# Mutating a minibinder against a CopY family regulator

The target is a CopY family transcriptional regulator from Planctomycetota.

Target sequence: MGKQLKFNFNPFKEGLNHVLGTLEKDIMEVLWKHGESSVKDILDTLPAGRNISYSAVITVTNRMTKKALLQKRKVGKAYFYTPIYDREKFFEIISKKVVEGISGFSLQSAMVHFVDYMSQMDPEKIEYFSKLIESKRQSLSKKR

Starting minibinder: PSREEMIATLVEAVDAAVNEMLDRGEDLGEDDLYEKGLDVVEERFGDEFESDDEEDEVAEAAVQELMRRWANGEGQSPYRRYRRRR

A model of the two together, with the target as the first chain:
């Protein structure tokens, strides 16, 4: 397993930005798509229009390594980075940690606030959630 | 401490750390300087920042200032050899 994955959850952001900064997200996406990459490769592949310096990418990838998001190896004076987890495993780990964190406070309160939040979303997401709950209820009813 | 005060402290600390690494014979590139900068910022001022982004910016600034000083022949930097060798 190596180093423990560390992150800060920000509920006011979207998608991966709940647990990753914007640059961190972009770097993870580059590495998941292109495989092991140097800082120069990452910088050259980042989305166009980013005002990101080479030194900023170096600093962020080193922090991501300390946070157990990346691993690195040295070839000469350069470092090459890979994600520790593929995209699907990373999302699985993050989802479990978020649920565990919320459950440690108050599951009832978290559920009320989640439903309140979802009332602000479009009806399709609310309907998806409703169907998911009903499916789980039926699954639990079949078990004694 | 102010951002400027932190950077001044960090420049000296990173300079000292890099000189120790070179004295041990380590083969250092630019990436190693920024890695050391982040290590030193976290060690000396890790509690002063509300976000990783802020800490990263300060670490980056300190390393850039150190390299600027080395390029101008300031201090007792191993990177004086770098300027002279071109």
């Amino acid at each position: 397993m190596g180093k423990q994955l560390k992150f800060n959850f920000n509920p006011f952001k979207e998608g991966l930005n709940h647990v990753l900064g914007t640059l961190e997200k972009d770097i993870m996406e580059v590495l998941w798509k292109h495989g092991e990459s140097s800082v120069k490769d990452i910088l050259d592949t980042l989305p166009a229009g980013r005002n990101i310096s080479y030194s900023a990418v170096i600093t962020v990838t080193n922090r991501m390594t300390k946070k157990a998001l990346l691993q690195k190896r040295k070839v000469g004076k350069a470092y090459f980075y890979t994600p520790i987890y593929d995209r699907e495993k990373f999302f699985e780990i993050i989802s479990k940690k978020v649920v565990e964190g919320i459950s440690g406070f108050s599951l009832q309160s978290a559920m009320v606030h989640f439903v309140d939040y979802m009332s602000q979303m479009d009806p399709e997401k609310i309907e998806y959630f409703s169907k998911l709950i009903e499916s789980k209820r039926q699954s639990l009813s079949k078990k004694r | 401490p102010s951002r400027e005060e932190m950077i001044a402290t960090l420049v000296e600390a990173v300079d000292a750390a890099v000189n120790e690494m070179l004295d041990r014979g380590e083969d250092l590139g630019e990436d190693d300087l920024y890695e050391k900068g982040l290590d030193v910022v976290e060690e000396r001022f890790g509690d002063e920042f509300e976000s990783d982004d802020e800490e990263d910016e300060v670490a980056e600034a300190a390393v850039q200032e150190l390299m600027r000083r080395w390029a101008n022949g300031e201090g007792q930097s191993p990177y004086r050899r770098y300027r002279r060798r071109r």

All structures and binding outcomes here are predicted by computer, not measured at the bench.

## Candidate 1: D32F

Asp32, on the binder's second helix, forms a salt bridge with target Lys74 and hydrogen-bonds to target Tyr79 while resting against it. With phenylalanine there, the candidate ranks lower than the start and is dropped. No reliable bound arrangement emerges, plausibly because the ring can replace neither polar interaction.

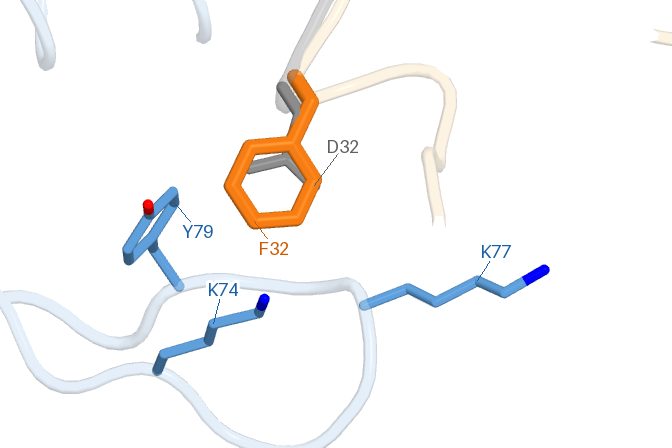
D32F beside target Lys74, Lys77 and Tyr79, with the old side chain gray, the new one orange and target residues blue. The close-ups each come from a single predicted structure, whose polar contacts are dashed; the text follows the consensus of the predictions, so the two can differ.

## Candidate 2: L28F, D31M and D32E

Binder Leu28 grazes target Lys77, Asp31 lies against target Ile58 and Tyr79, and Asp32 holds target Lys74 and Tyr79. Predicted binding is about unchanged, so the start remains the current lead.

Met31 additionally reaches target Val39 and Tyr81, and Glu32 keeps the aspartate's interactions. Phe28 finds no lasting partner, however, and binder Asp27 loses target Lys77. Gains and losses may cancel.

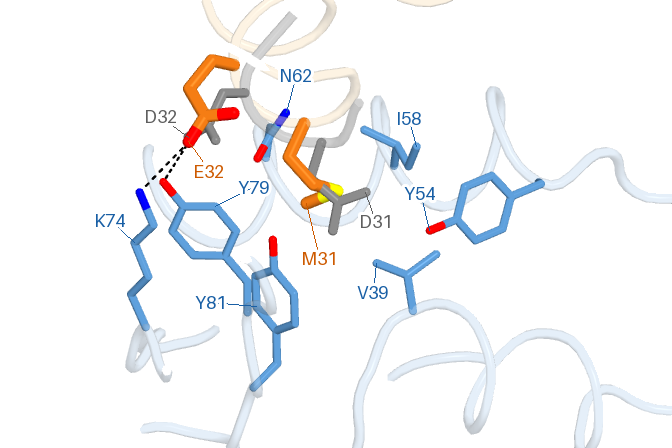
D31M and D32E among target Val39, Ile58, Lys74, Tyr79 and Tyr81.

## Candidate 3: D31E

This mutation lengthens binder Asp31, beside target Ile58 and Tyr79, by one carbon. The result is a better predicted binder, which becomes the current lead.

Glu31 keeps both contacts, reaches target Val39 and hydrogen-bonds to target Tyr81. The extra carbon probably lets it cover nonpolar surface while delivering its carboxylate to a polar partner.

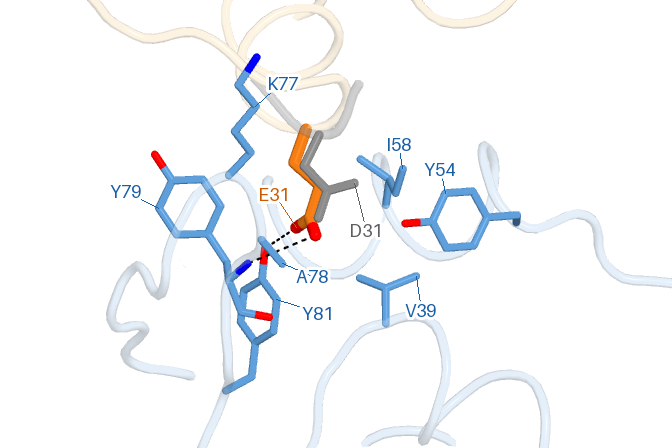
D31E with target Val39, Ile58, Tyr79 and Tyr81.

## Candidate 4: D27Y and D52G

Asp27, in a binder loop, pairs with target Lys77 and makes a backbone hydrogen bond to target Lys74. Asp52, on the binder's third helix, pairs with target Arg63. Replacing both brings a predicted loss, and the lead stands.

Tyr27 retains the backbone bond and touches target Gly76 and Lys77, while Gly52 loses its hold on the target. Giving up salt bridges is the likely cost, though either mutation could be responsible.

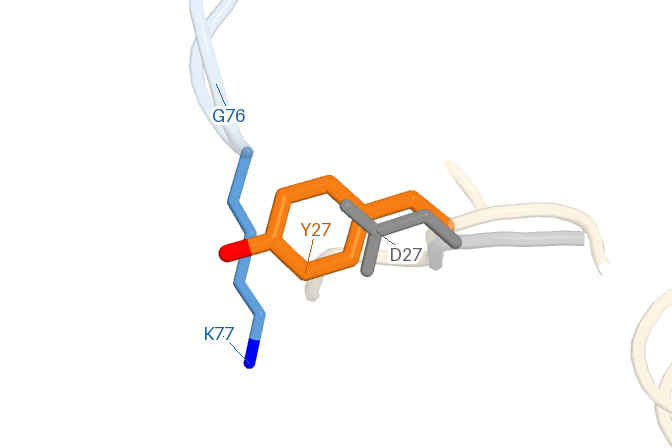
D27Y next to target Gly76 and Lys77.

## Candidate 5: Y34T and D56L

Binder Tyr34 rests on Ser55 and Ile58 in a target helix, while binder Asp56 touches target Thr59 and pairs with target Arg63. The candidate ranks far lower and is discarded.

Its placement on the target is uncertain. Threonine may be too small to replace the ring, and leucine cannot balance the arginine's charge.

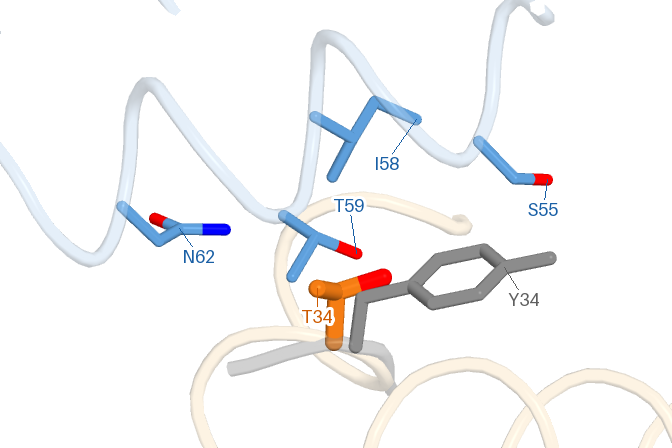
Y34T facing target Ser55, Ile58, Thr59 and Asn62.

## Candidate 6: L28E, Y34S and D56W

Binder Tyr34 and Asp56, which meet that target helix, change along with Leu28 near target Lys77. This combination underperforms badly in silico, leaving the lead in place.

Again there is no dependable bound structure. The shared removal of ring and acid suggests that at least one matters, without showing which.

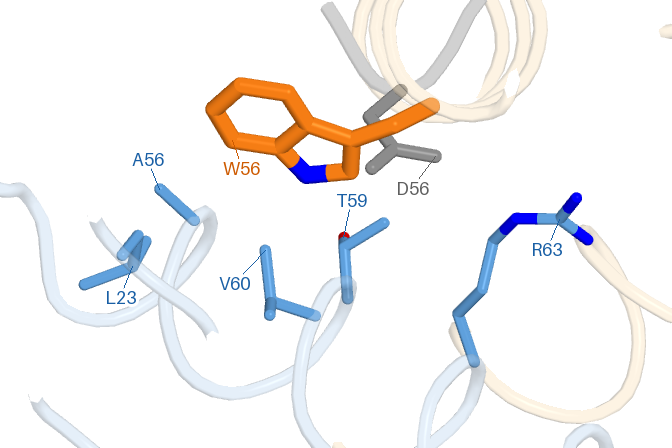
D56W near target Thr59, Val60 and Arg63.

## Candidate 7: E30D, D52E and Y82R

Binder Glu30 touches target Tyr54 and Ile58, Asp52 pairs with target Arg63, and binder Tyr82 has no lasting partner. The mutations yield a predicted gain, and all three carry forward.

Asp30 touches only target Tyr54, and Arg82 stays unengaged. Glu52 now forms salt bridges with both Arg63 and Lys67 of the target. Its longer reach may explain the gain, but it is not tested alone.

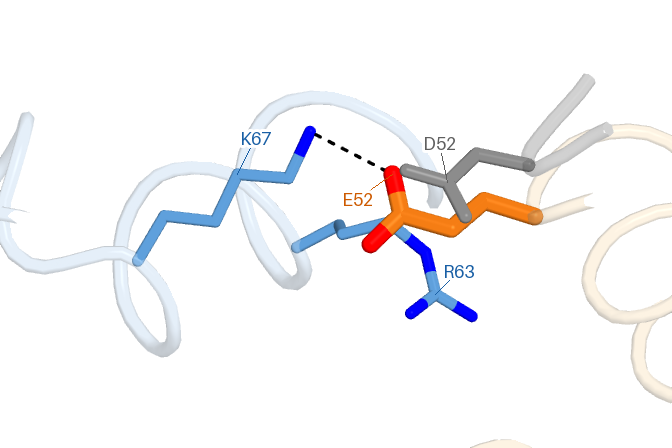
D52E alongside target Arg63 and Lys67.

## Candidate 8: V18A and E60D

Val18, on the binder's first helix, makes no regular target contact, while binder Glu60 leans on target Ser55. The candidate outperforms the current lead in silico and replaces it.

Asp60 hydrogen-bonds to that serine, binder Asp27 picks up target Gly76, and Ala18 remains off the interface. The shorter acid may suit the serine's hydroxyl, although V18A could also contribute.

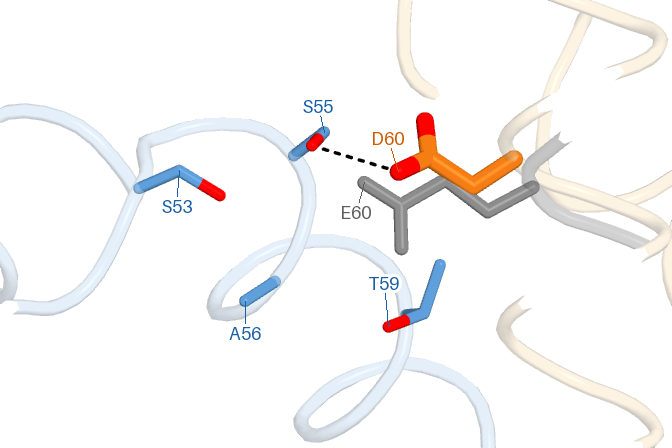
E60D by target Ser53, Ser55, Ala56 and Thr59.

## Candidate 9: G46W

Gly46, on the binder's second helix, has no stable contact with the target. Tryptophan leaves the ranking essentially level and is not kept. It finds no steady partner either, which probably explains why so much added bulk matters so little.

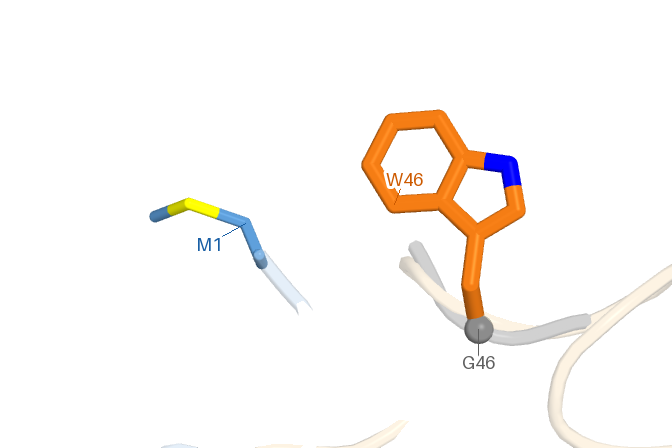
G46W with target Met1.

## Candidate 10: E42G and D60E

Binder Glu42 does not engage the target, and Asp60 hydrogen-bonds to target Ser55. Predicted binding hardly shifts, so the lead stays.

Gly42 is also unengaged, while Glu60 hydrogen-bonds to target Thr59 instead. Either acid seems able to find a hydroxyl here, which cautions against crediting E60D alone for the earlier gain.

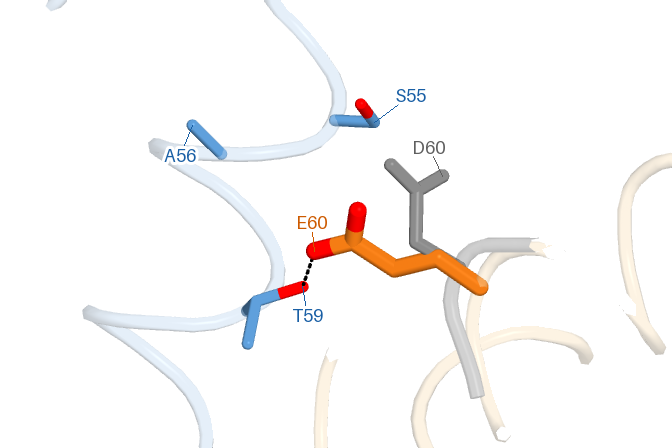
D60E near target Ser55, Ala56 and Thr59.

## Candidate 11: E35Y, L38D and Q76G

Binder Glu35 pairs with target Lys72, Leu38 sits against target Thr59 and Asn62, and binder Gln76 lacks a steady contact. A large predicted loss rules this set out.

Tyr35 touches target Asn62, Lys72 and Tyr79 and hydrogen-bonds to target Tyr81. Asp38 bonds to the same asparagine, and Gly76 adds nothing. These contacts apparently cannot repay the loss of leucine packing, the Glu35 salt bridge and another between binder Asp39 and target Lys66.

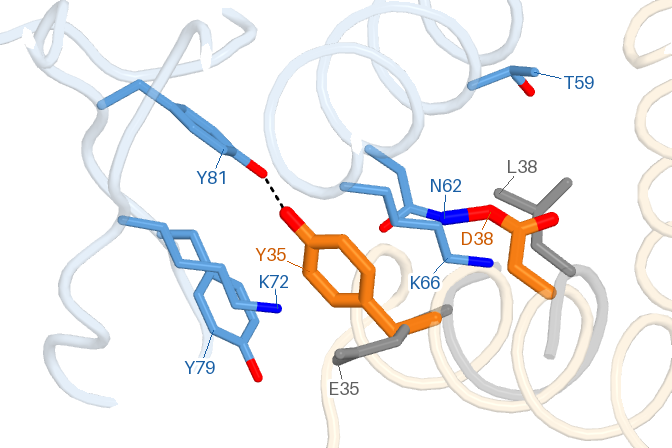
E35Y and L38D among target Thr59, Asn62, Lys66, Lys72 and Tyr81.

## Candidate 12: D30E, E31D and E52D

Three binder acids revert to their starting forms. Asp30 skims target Tyr54 and Ile58; Glu31 covers target Val39 and Ile58 and bonds to target Tyr81 and the Tyr79 backbone; Glu52 pairs with target Arg63 and Lys67. The candidate is a far poorer predicted binder and is set aside.

Glu30 still only skims the surface. Asp31 gains target Asn62 and Lys72 but loses the valine and the backbone bond, while Asp52 loses its salt bridge to the arginine. Since charge is unchanged, reach at positions 31 and 52 is a likely factor.

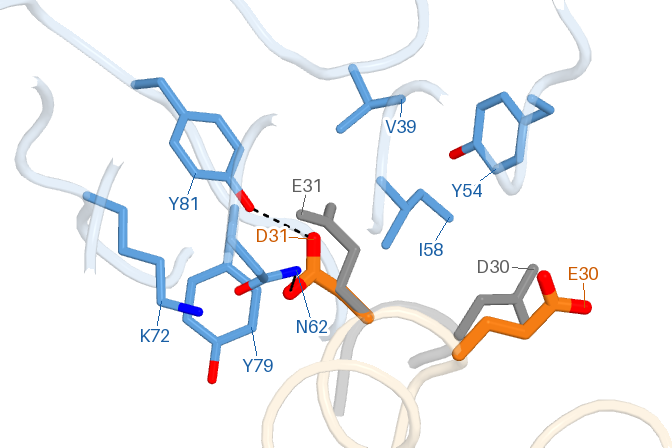
E31D and D30E with target Val39, Tyr54, Ile58, Lys72 and Tyr79.

## Candidate 13: E31L and D56E

Binder Glu31 combines packing with hydrogen bonds to target Tyr79 and Tyr81, and Asp56 meets target Thr59 and Arg63. This pair of mutations ranks far lower, and neither is kept.

No trustworthy complex is predicted. Leucine's side chain cannot make the glutamate's hydrogen bonds, though the longer acid at 56 may also fit poorly.

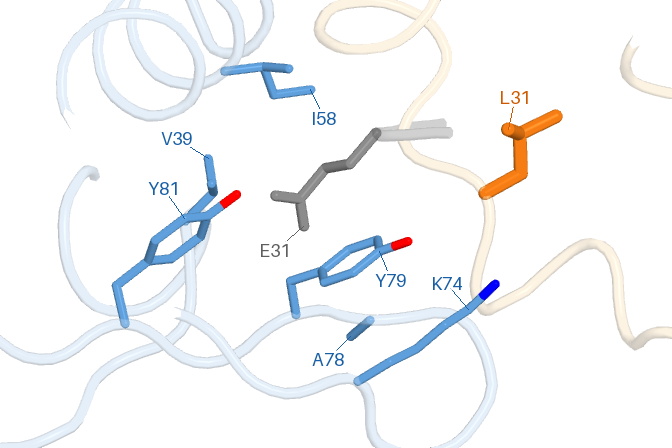
E31L, overlaid on the current lead's pose, amid target Val39, Ile58, Tyr79 and Tyr81.

## Candidate 14: E12V and G37A

Neither Glu12 on the binder's first helix nor Gly37 on its second consistently touches the target. Together the mutations rank higher, giving a new lead.

Val12 and Ala37 also stay off the target, though binder Asp30 gains a hydrogen bond to target Tyr54. Direct contacts at the mutated sites do not explain the result. Alanine favors helices more than glycine does, so it might steady the helix carrying much of the interface.

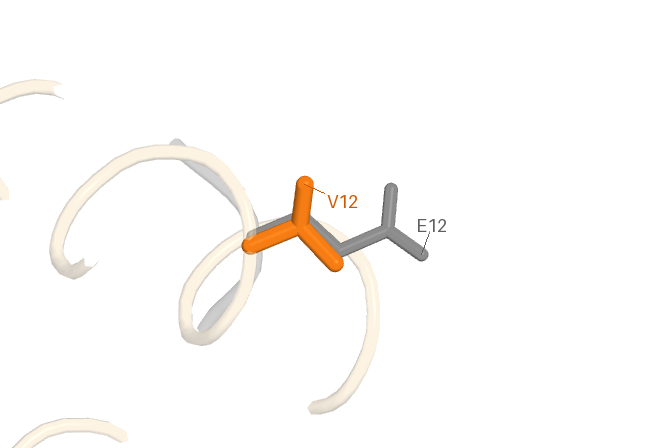
E12V, with no target residue near enough to draw.

## Candidate 15: L38P and D56V

Binder Leu38 lies on target Thr59 and Asn62, and Asp56 touches that threonine and pairs with target Arg63. The predicted loss is large, so the lead holds.

Pro38 loses contact, Val56 keeps only the threonine, and hydrogen bonds from binder Asp30 to target Tyr54 and binder Glu31 to the target Tyr79 backbone disappear. Proline may distort the second helix, compounding the missing salt bridge.

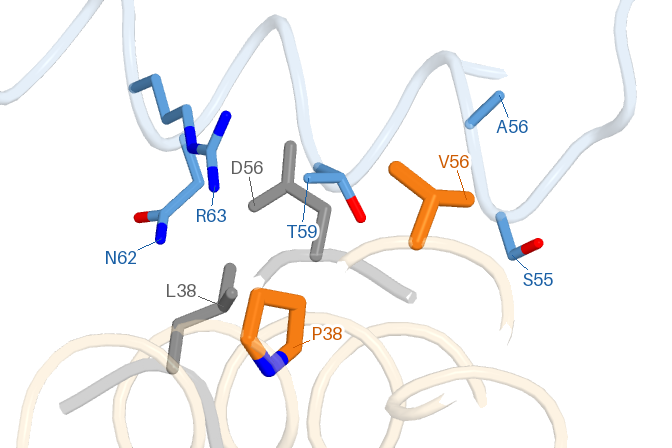
D56V and L38P opposite target Thr59, Asn62 and Arg63.

## Candidate 16: G29R and Y79I

Binder Gly29 brushes target Lys77, while the binder's own Tyr79 has no stable target contact. The candidate underperforms by a wide margin in silico and is rejected.

Ile79 stays unengaged. Arg29 spreads over target Lys74, Lys77, Ala78 and Tyr79 and bonds to the target Gly76 backbone, but puts its positive charge near Lys74. Repulsion and crowding are plausible causes, since binder Asp27 and Glu31 both lose backbone-mediated hydrogen bonds.

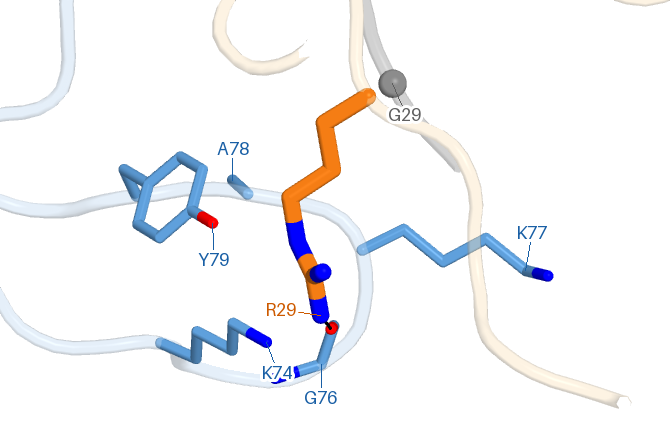
G29R against target Lys74, Gly76, Lys77, Ala78 and Tyr79.

## The final design

Candidate 14 is the best overall, carrying E12V, V18A, E30D, D31E, G37A, D52E, E60D and Y82R. It ranks far higher than the start, with a confidently predicted interface.

Final sequence: PSREEMIATLVVAVDAAANEMLDRGEDLGDEDLYEKALDVVEERFGDEFESEDEEDEVADAAVQELMRRWANGEGQSPYRRRRRRR

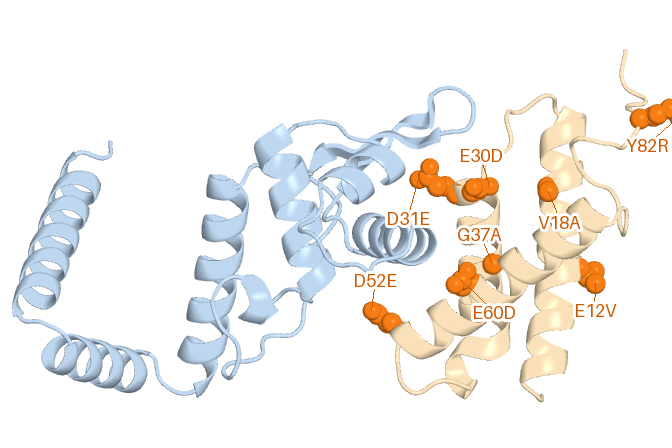
The final complex, with the target pale blue, the binder pale orange and side chains changed from the start as orange spheres.

## What this target wants

The predictions favor an acidic face on the binder's second and third helices. Binder Asp32, Glu35 and Asp39 pair with target Lys74, Lys72 and Lys66 respectively, while binder Glu52, Glu55 and Asp56 gather around target Arg63. The clearest preference is glutamate at binder position 31, long enough to pack against target Val39 and polar enough to bond to target Tyr79 and Tyr81.

Binder Tyr34 and Leu38 supply bulky packing against the target helix, and binder Asp30 and Asp60 meet target hydroxyls, with either acid apparently tolerated at 60. The modelled results argue against stripping the paired acids, shrinking Tyr34, putting aspartate or proline at 38, or placing arginine at 29, although most of these warnings come from combined mutations. Added contacts seem to help little when they displace existing salt bridges and backbone hydrogen bonds.